# Designing a nanobody against a KTSC domain-containing protein

Target, a KTSC domain-containing protein: MQTLEINSRNISHVLYQHLLLTVVLRTGERFIYKLIEASTFKDFIDSADRDKFYRSHIEANKKFKRIQLFV

Starting nanobody, numbered sequentially along its chain: QVQLVESGGGMVQPGGSLRLSCAASGFIFNNAFESWVRRAPGKGPEWVSDIDVESGESWYADSVKGRFTISRDNAKNTLYLQMNSLKPEDTALYYCARIDFLPYDFDEHWGQGTQVTVSS

Computed backbone of the complex, before any changes:
């Protein structure tokens, strides 16, 4: 999978490959999360509220290594 | 070891146009994401535009949509930003950035920046 446009309240677009999830927020912040399983990514994309899923299941989950790309 | 060199900045009046270039050299892989990011005086960095190097698909910040166009010359490994209808608030140091995706990891590369100044 390459890049997917989200256009939610908070998320512009994401990229997923090789257990890496890149998230570009509408604020301009960009993060890479490591160790994101393909099933977690699929659940994220298929969720009814992608902003809520992102906050509760990805951002809040300490097992996913988060790296801020632009600082 | 990837090197990025921006060029094309300068001074223009409001409503003017500029085209920025970012030449990439070294070992260049297509599994990559390239970006323009700008830093205005007294402000933190602001993402401007992204391009997926493999697909050519692109995205823009709301503040530049319809005015800026990101593109890439794959034969030259050169990223472009066509900036039209420039405004004083577009004044910033513009960087190109590149993320190379590896299995389970990534490398991040930045250029030195090129200054764009929009004033009458």
């Amino acid at each position: 999978m390459q890049t997917l446009e989200i256009n939610s309240r908070n998320i512009s677009h994401v990229l997923y490959q090789h257990l890496l999830l890149t998230v570009v927020l509408r604020t301009g912040e960009r993060f890479i999360y490591k160790l994101i399983e393909a099933s977690t990514f699929k659940d994220f994309i298929d969720s009814a509220d992608r902003d809520k899923f992102y906050r509760s299941h990805i951002e809040a989950n300490k097992k996913f290594k988060r790296i801020q790309l632009f600082v | 070891q990837v090197q990025l060199v921006e060029s094309g900045g300068g001074m223009v009046q409001p409503g003017g146009s500029l085209r920025l270039s970012c030449a990439a050299s070294g070992f260049i892989f297509n599994n990559a994401f390239e970006s323009w990011v700008r830093r205005a005086p007294g402000k933190g960095p602001e993402w401007v535009s992204d391009i997926d190097v493999e697909s050519g698909e692109s995205w823009y910040a709301d503040s530049v949509k319809g005015r800026f166009t990101i593109s890439r010359d794959n034969a030259k490994n050169t990223l472009y930003l066509q900036m039209n209808s420039l405004k004083p608030e577009d004044t910033a140091l513009y960087y190109c950035a590149r993320i190379d995706f590896l299995p389970y990891d990534f490398d991040e590369h930045w250029g030195q920046g090129t200054q764009v100044t929009v004033s009458s």

All structures and binding changes described here are computed predictions, not measurements.

## CDR2 and its neighbours

Q: Is binding to the target predicted to be enhanced in the W59N/E108M mutant?

A: No, it is greatly diminished. The binder's Trp59 lies across target Thr3, Glu5 and His13, while its Glu108 only grazes the target. The mutant cannot be placed reliably. Losing the broad tryptophan ring is a plausible cause, though neither mutation is tested alone.

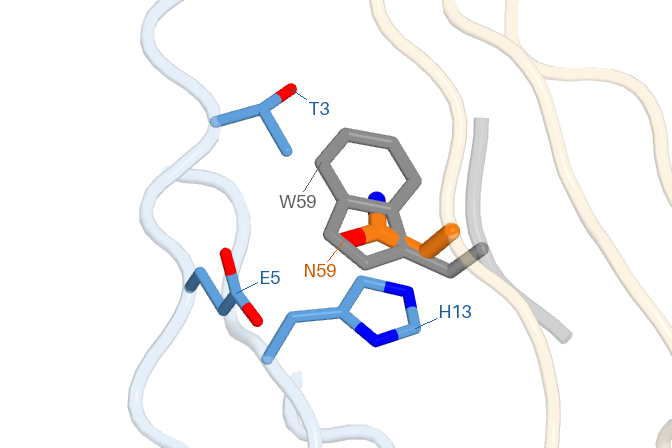
W59N near target Thr3, Glu5 and His13, with the old side chain gray, the new one orange and target residues blue. These views use one predicted model apiece and draw its polar contacts as dashes; the description keeps to bonds found in a majority of the models.

Q: How would F29L with D52L change the interaction with the target?

A: It is predicted to strengthen it, and this mutant becomes the running best. Binder position 52 trades a hydrogen bond to target Thr3 for packing against target Leu15, and the binder's Glu57 takes over bonding to that threonine. Binder position 29 makes no lasting contact either way. The new contact with Leu15 seems the likelier benefit, but F29L may help indirectly.

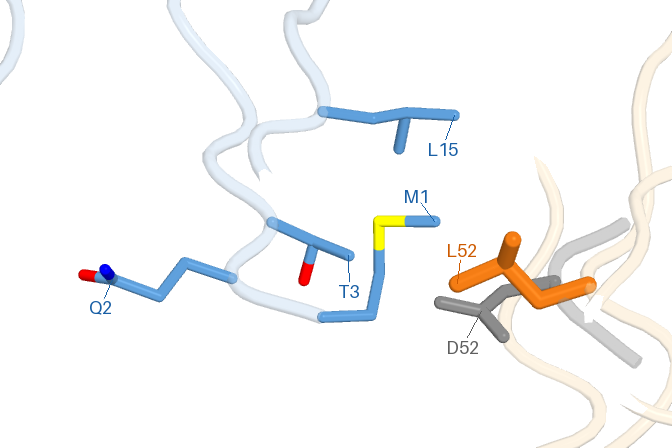
D52L near target Met1, Thr3 and Leu15.

Q: How does the W59Y/A97F mutant bind compared with the running best?

A: It is predicted to bind far more weakly. The smaller Tyr59 keeps target Glu5 and His13 but loses Thr3 and Leu15. Binder position 97, now much bulkier, shifts from target Phe70 to Arg30 and Leu69, and the binder's Phe33, Ile99 and Glu108 also lose contacts with that phenylalanine. Reduced coverage and crowding may both contribute.

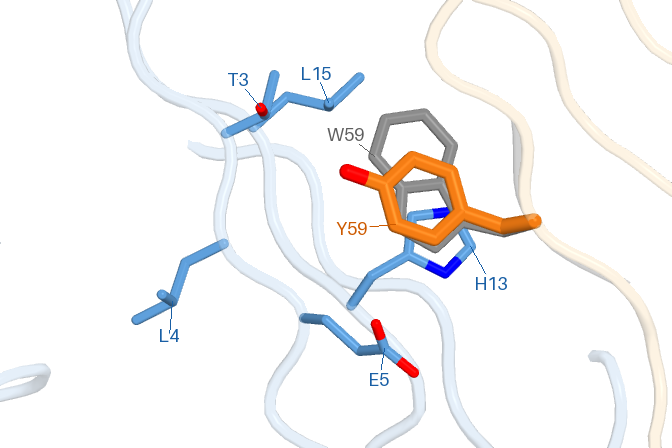
W59Y near target Thr3, Glu5, His13 and Leu15.

Q: Does combining D50S with A97F enhance binding?

A: No, predicted binding falls sharply, and no dependable pose emerges. The binder's Asp50 hydrogen-bonds to target His13 and forms a salt bridge with target Arg30, a double role that a short, neutral serine is unlikely to fill. A97F also appears in the previous mutant and could be responsible too.

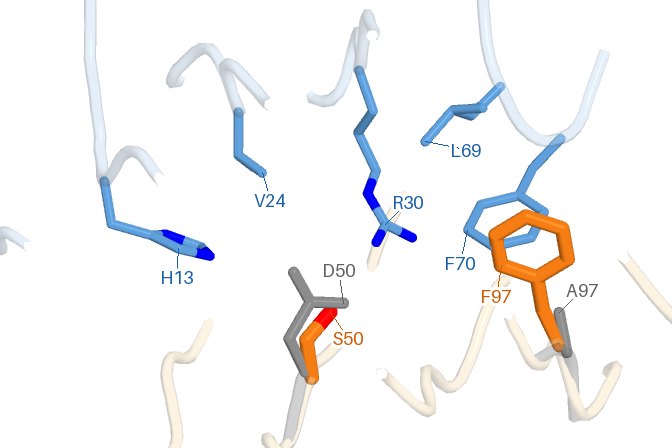
D50S and A97F laid onto the earlier design's pose, near target His13, Arg30, Leu69 and Phe70.

Q: How would D50L with F106Y alter the interaction?

A: It would weaken it severely in the model, leaving the binding geometry uncertain. Leucine cannot reproduce the polar bonds of the binder's Asp50. The binder's Phe106 rests against target Ile32, Ile67 and Leu69, a hydrophobic patch where tyrosine's hydroxyl might lack a partner. Either mismatch could explain the loss.

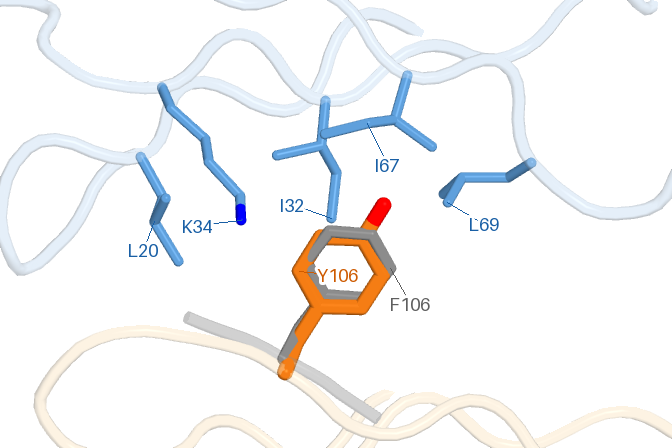
F106Y laid onto the earlier design's pose, near target Ile32, Ile67 and Leu69.

## The CDR3 loop

Q: How does the D105Y/E108F mutant compare with the running best?

A: It is expected to bind more weakly. The binder's Asp105 forms a salt bridge with target Lys34, whereas Tyr105 merely brushes target Leu20. Phe108 lies against target Leu69 and Phe70 but gives up glutamate's hydrogen bond to the Phe70 backbone. The added packing apparently fails to repay the lost polar bonds.

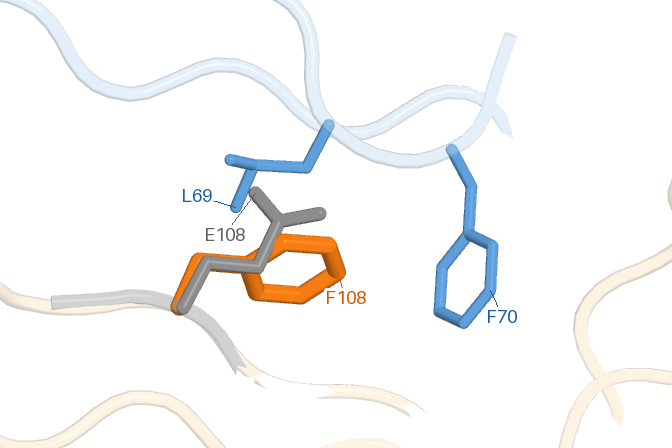
E108F near target Leu69 and Phe70.

Q: Is binding enhanced by I99K together with Y104V?

A: No, it is predicted to be greatly diminished, and the mutant has no trustworthy placement on the target. The binder's Ile99 sits against target Leu69 and Phe70, where lysine would bring a charge into nonpolar surroundings. The binder's Tyr104 covers target His18 and Leu19, which valine may be too short to reach. Both are plausible costs.

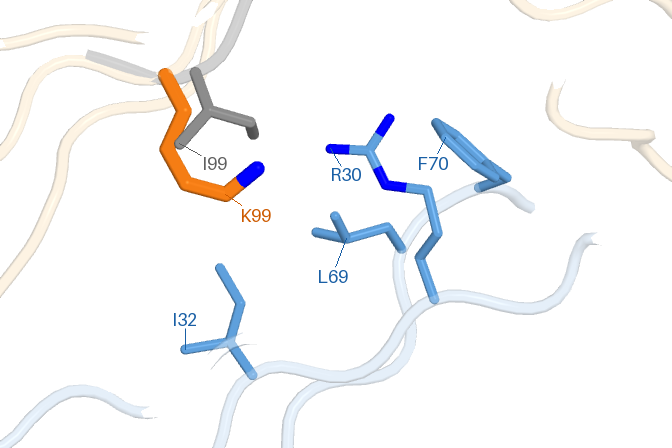
I99K near target Arg30, Ile32, Leu69 and Phe70.

Q: What would F101M with D105Y do to the interaction?

A: It is predicted to weaken it greatly. The binder's Phe101 touches target Met1 and Gln17; methionine keeps the first and exchanges the second for target Leu20. The salt bridge to target Lys34 disappears again. Both D105Y mutants fare poorly, suggesting that the charge matters, although removing the ring at 101 may add to the cost.

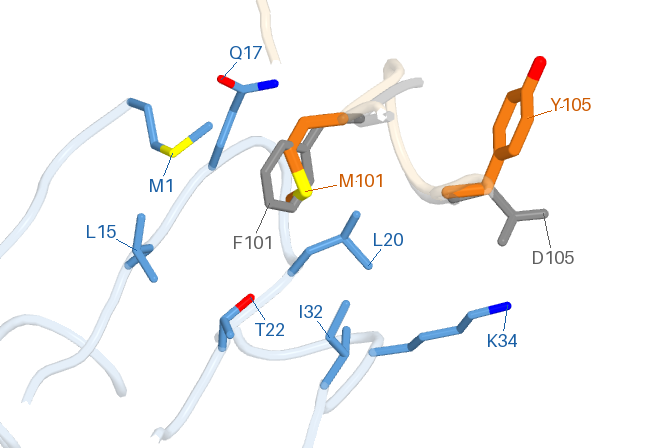
F101M and D105Y near target Met1, Gln17, Leu20 and Lys34.

Q: How does the A97V/Y104R mutant bind relative to the running best?

A: It binds more weakly in the model. The binder's Val97 touches target Phe70 just as alanine does, while Arg104 keeps target Leu19 but loses His18. The binder's Phe33, Trp47 and Trp59 also give up some packing. A flexible, charged arginine may be a poor substitute for a flat ring, though the extra bulk at 97 could also disturb the fit.

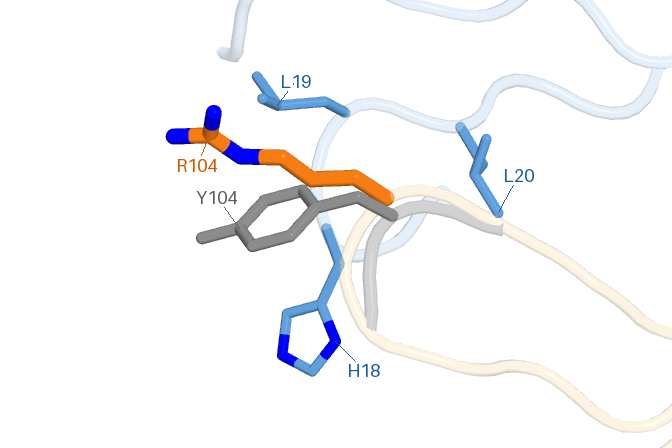
Y104R near target His18, Leu19 and Leu20.

Q: Does I28L with L102Y enhance binding?

A: Yes, predicted binding is enhanced, and both mutations join F29L and D52L in the running best. Binder position 28 has no persistent target contact, and position 102 only skims target Leu20 as tyrosine, so their own contacts do not explain the gain. Elsewhere, the binder's Pro45 gains target Phe70 as its Phe33 loses it, and its Phe101 reaches target Leu20. The effect may be indirect.

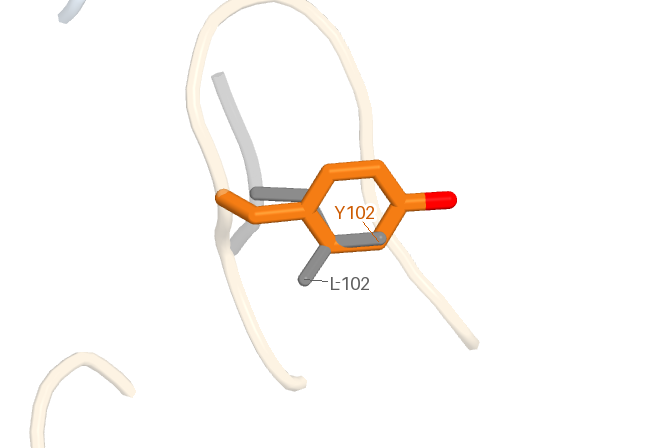
L102Y, with no target residue close enough to be drawn.

## CDR1 and CDR3 across the target's strands

Q: How would F33D with E108F change the interaction?

A: It is expected to weaken it severely. The binder's Phe33 rests on target Leu15 and Thr22, whereas Asp33 forms a salt bridge with target Arg30. Phe108 again lacks the hydrogen bond to the target backbone, and the binder's Trp47 loses target Ser12, His13 and Val24. A new charge pair apparently cannot make up for this wider disruption.

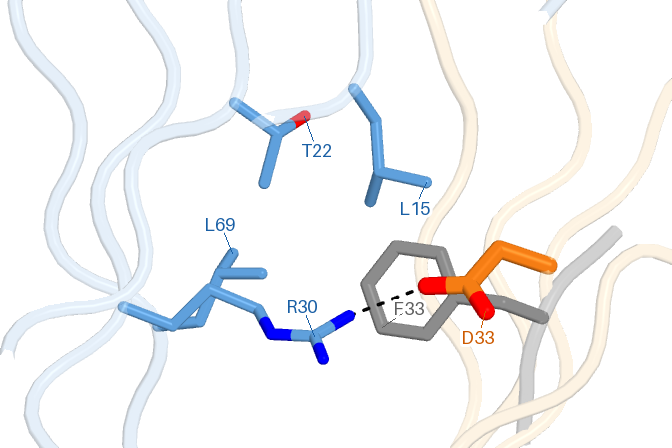
F33D near target Leu15, Thr22 and Arg30.

Q: How does the I99L/Y104R mutant compare with the running best?

A: It is predicted to bind more weakly. The binder's Leu99 keeps target Leu69 and adds Phe70, but the binder's Val37 and Pro45 lose that phenylalanine. Arg104 once more lets go of target His18. The repeated loss casts suspicion on Y104R, although it is never tested alone.

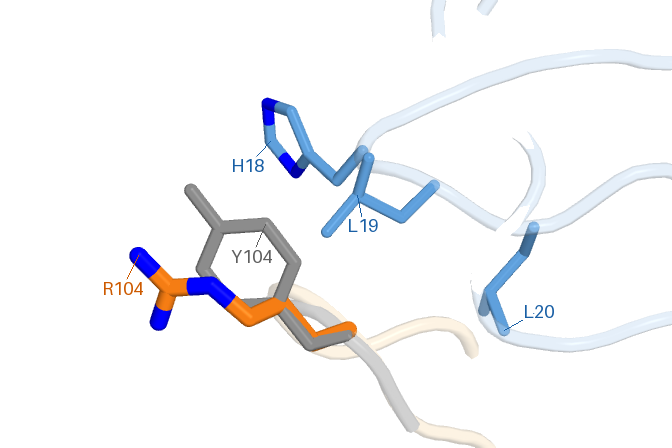
Y104R near target His18, Leu19 and Leu20.

Q: Is binding enhanced in the P103R/D105G mutant?

A: No, computed binding is greatly diminished. Binder position 103 makes only glancing contact as either proline or arginine, and Gly105 has no side chain to pair with target Lys34. The binder's Phe106 loses that lysine as well. Beyond the missing salt bridge, removing a proline and adding a glycine may make the loop too flexible.

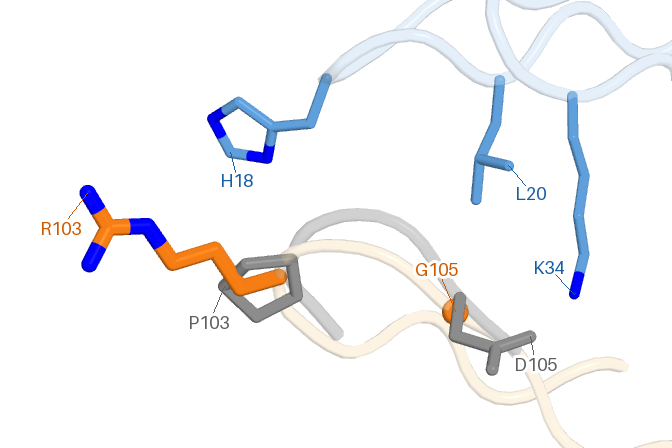
P103R and D105G near target His18, Leu20 and Lys34.

Q: How would F33S with L52N affect the interaction?

A: It is predicted to weaken it. The binder's Phe33 and Leu52 both press against target Leu15. Ser33 hardly reaches it, and Asn52 instead hydrogen-bonds to target Thr3, while the binder's Glu57 loses its own bond there. The mutant seems to surrender hydrophobic packing merely to swap one hydrogen bond for another.

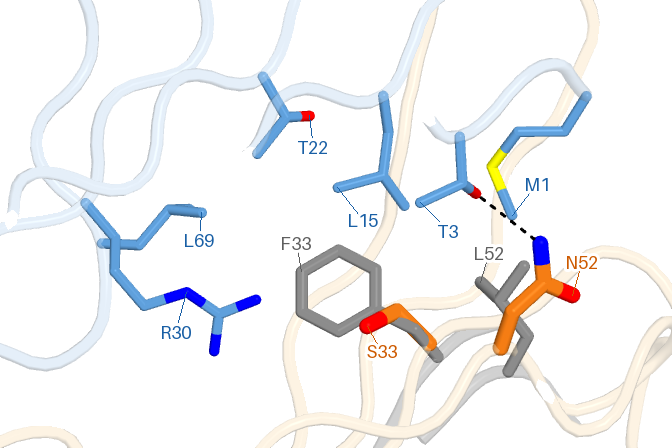
F33S and L52N near target Thr3, Leu15 and Thr22.

Q: How does the F33L/I99V mutant bind compared with the running best?

A: It is predicted to bind more tightly, and both mutations are carried forward. The binder's Leu33 retains target Leu15 but not Thr22, its Val99 retains target Leu69, and its Leu52 picks up target Met1. Both side chains shrink while staying hydrophobic, which may let the surfaces settle together more easily. The contacts do not show which mutation helps.

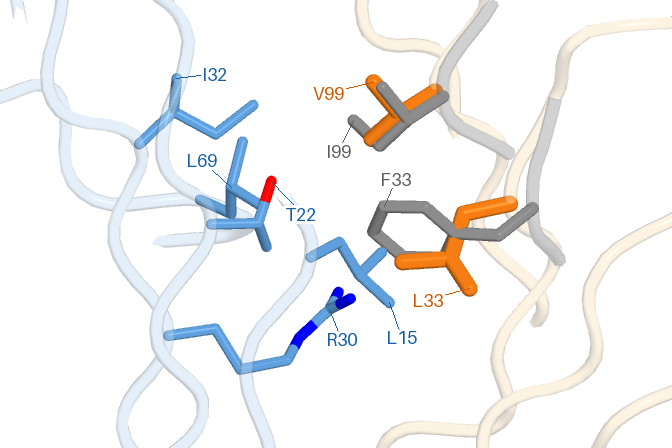
F33L and I99V near target Leu15, Thr22 and Leu69.

## Around the target's two ends

Q: Does F101A with E108W enhance binding?

A: No, predicted binding drops steeply, and the pose becomes uncertain. Alanine removes the ring that the binder's Phe101 lays against target Met1 and Gln17. Tryptophan puts a much larger group where the binder's Glu108 meets target Leu69 and the Phe70 backbone. A gap at one site, crowding at the other, or both could be responsible.

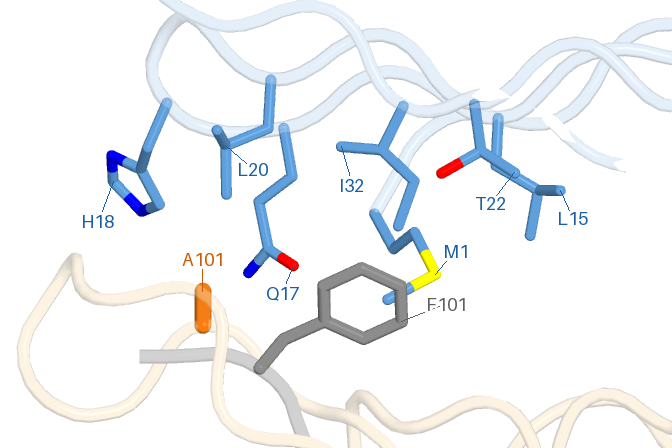
F101A near target Met1, Leu15, Gln17 and Leu20.

Q: How would S35Q with E108L change the interaction?

A: By prediction it likely wouldn't change it, so the running best stays. The binder's Gln35 keeps serine's hydrogen bond to target Arg30 and adds packing there, while the binder's Asp50 loses its salt bridge to that arginine. Leu108 keeps target Leu69 without the backbone bond, and framework contacts shift from target Phe70 toward Val71. Gains and losses may cancel, and neither lost bond appears indispensable.

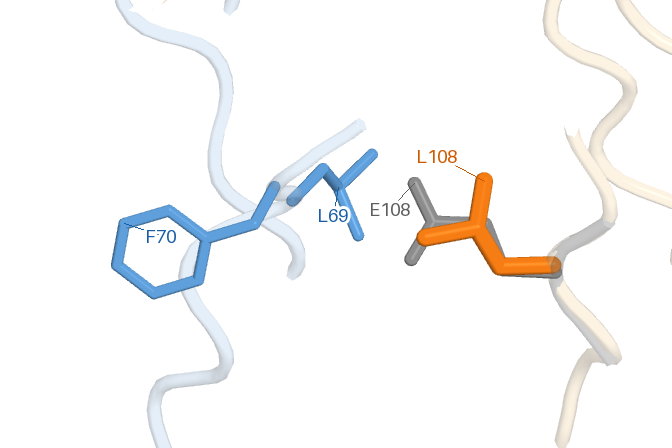
E108L near target Leu69 and Phe70.

## The whole interface

The overall best design carries I28L, F29L, F33L, D52L, I99V and L102Y, and is predicted to bind far better than the starting nanobody.

Its sequence: QVQLVESGGGMVQPGGSLRLSCAASGFLLNNALESWVRRAPGKGPEWVSDILVESGESWYADSVKGRFTISRDNAKNTLYLQMNSLKPEDTALYYCARVDFYPYDFDEHWGQGTQVTVSS

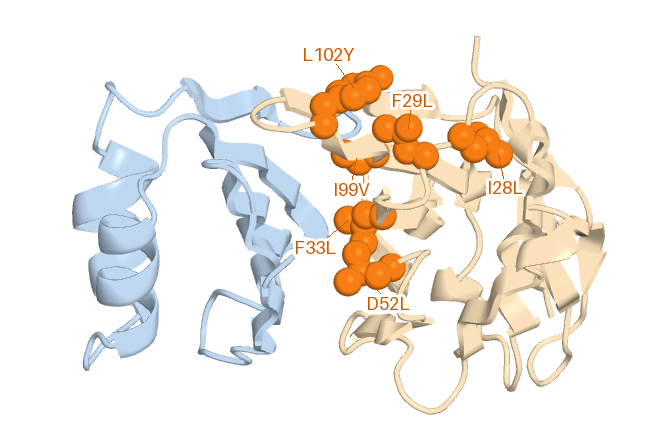
The final complex, with the target pale blue, the binder pale orange and side chains that differ from the start as orange spheres.

The predictions favor a binder that covers the target's hydrophobic patches without crowding them, though every mutant pairs two mutations, so preferences at single positions are inferences. Around target Leu15, they favor leucines at binder positions 33 and 52, with Trp59 and Trp47 spreading over the neighbouring surface. Around target Leu69 and Phe70, they favor a small Ala97, a compact hydrophobic Val99 and Phe106, supported by the framework's Val37, Pro45, Tyr95 and Trp110. Aromatic rings appear to suit binder position 101, against target Met1 and Gln17, and position 104, against target His18 and Leu19.

Among polar contacts, the predictions most consistently favor the binder's Asp105 opposite target Lys34. They also favor keeping its Asp50 beside target His13 and Arg30, while position 108 accepts leucine, at least alongside S35Q. They disfavor polar or charged replacements at binder positions 33 and 99, smaller side chains at 59, 101 and 104, arginine at 104, bulky rings at 97 and 108, and removal of the acids at 50 and 105.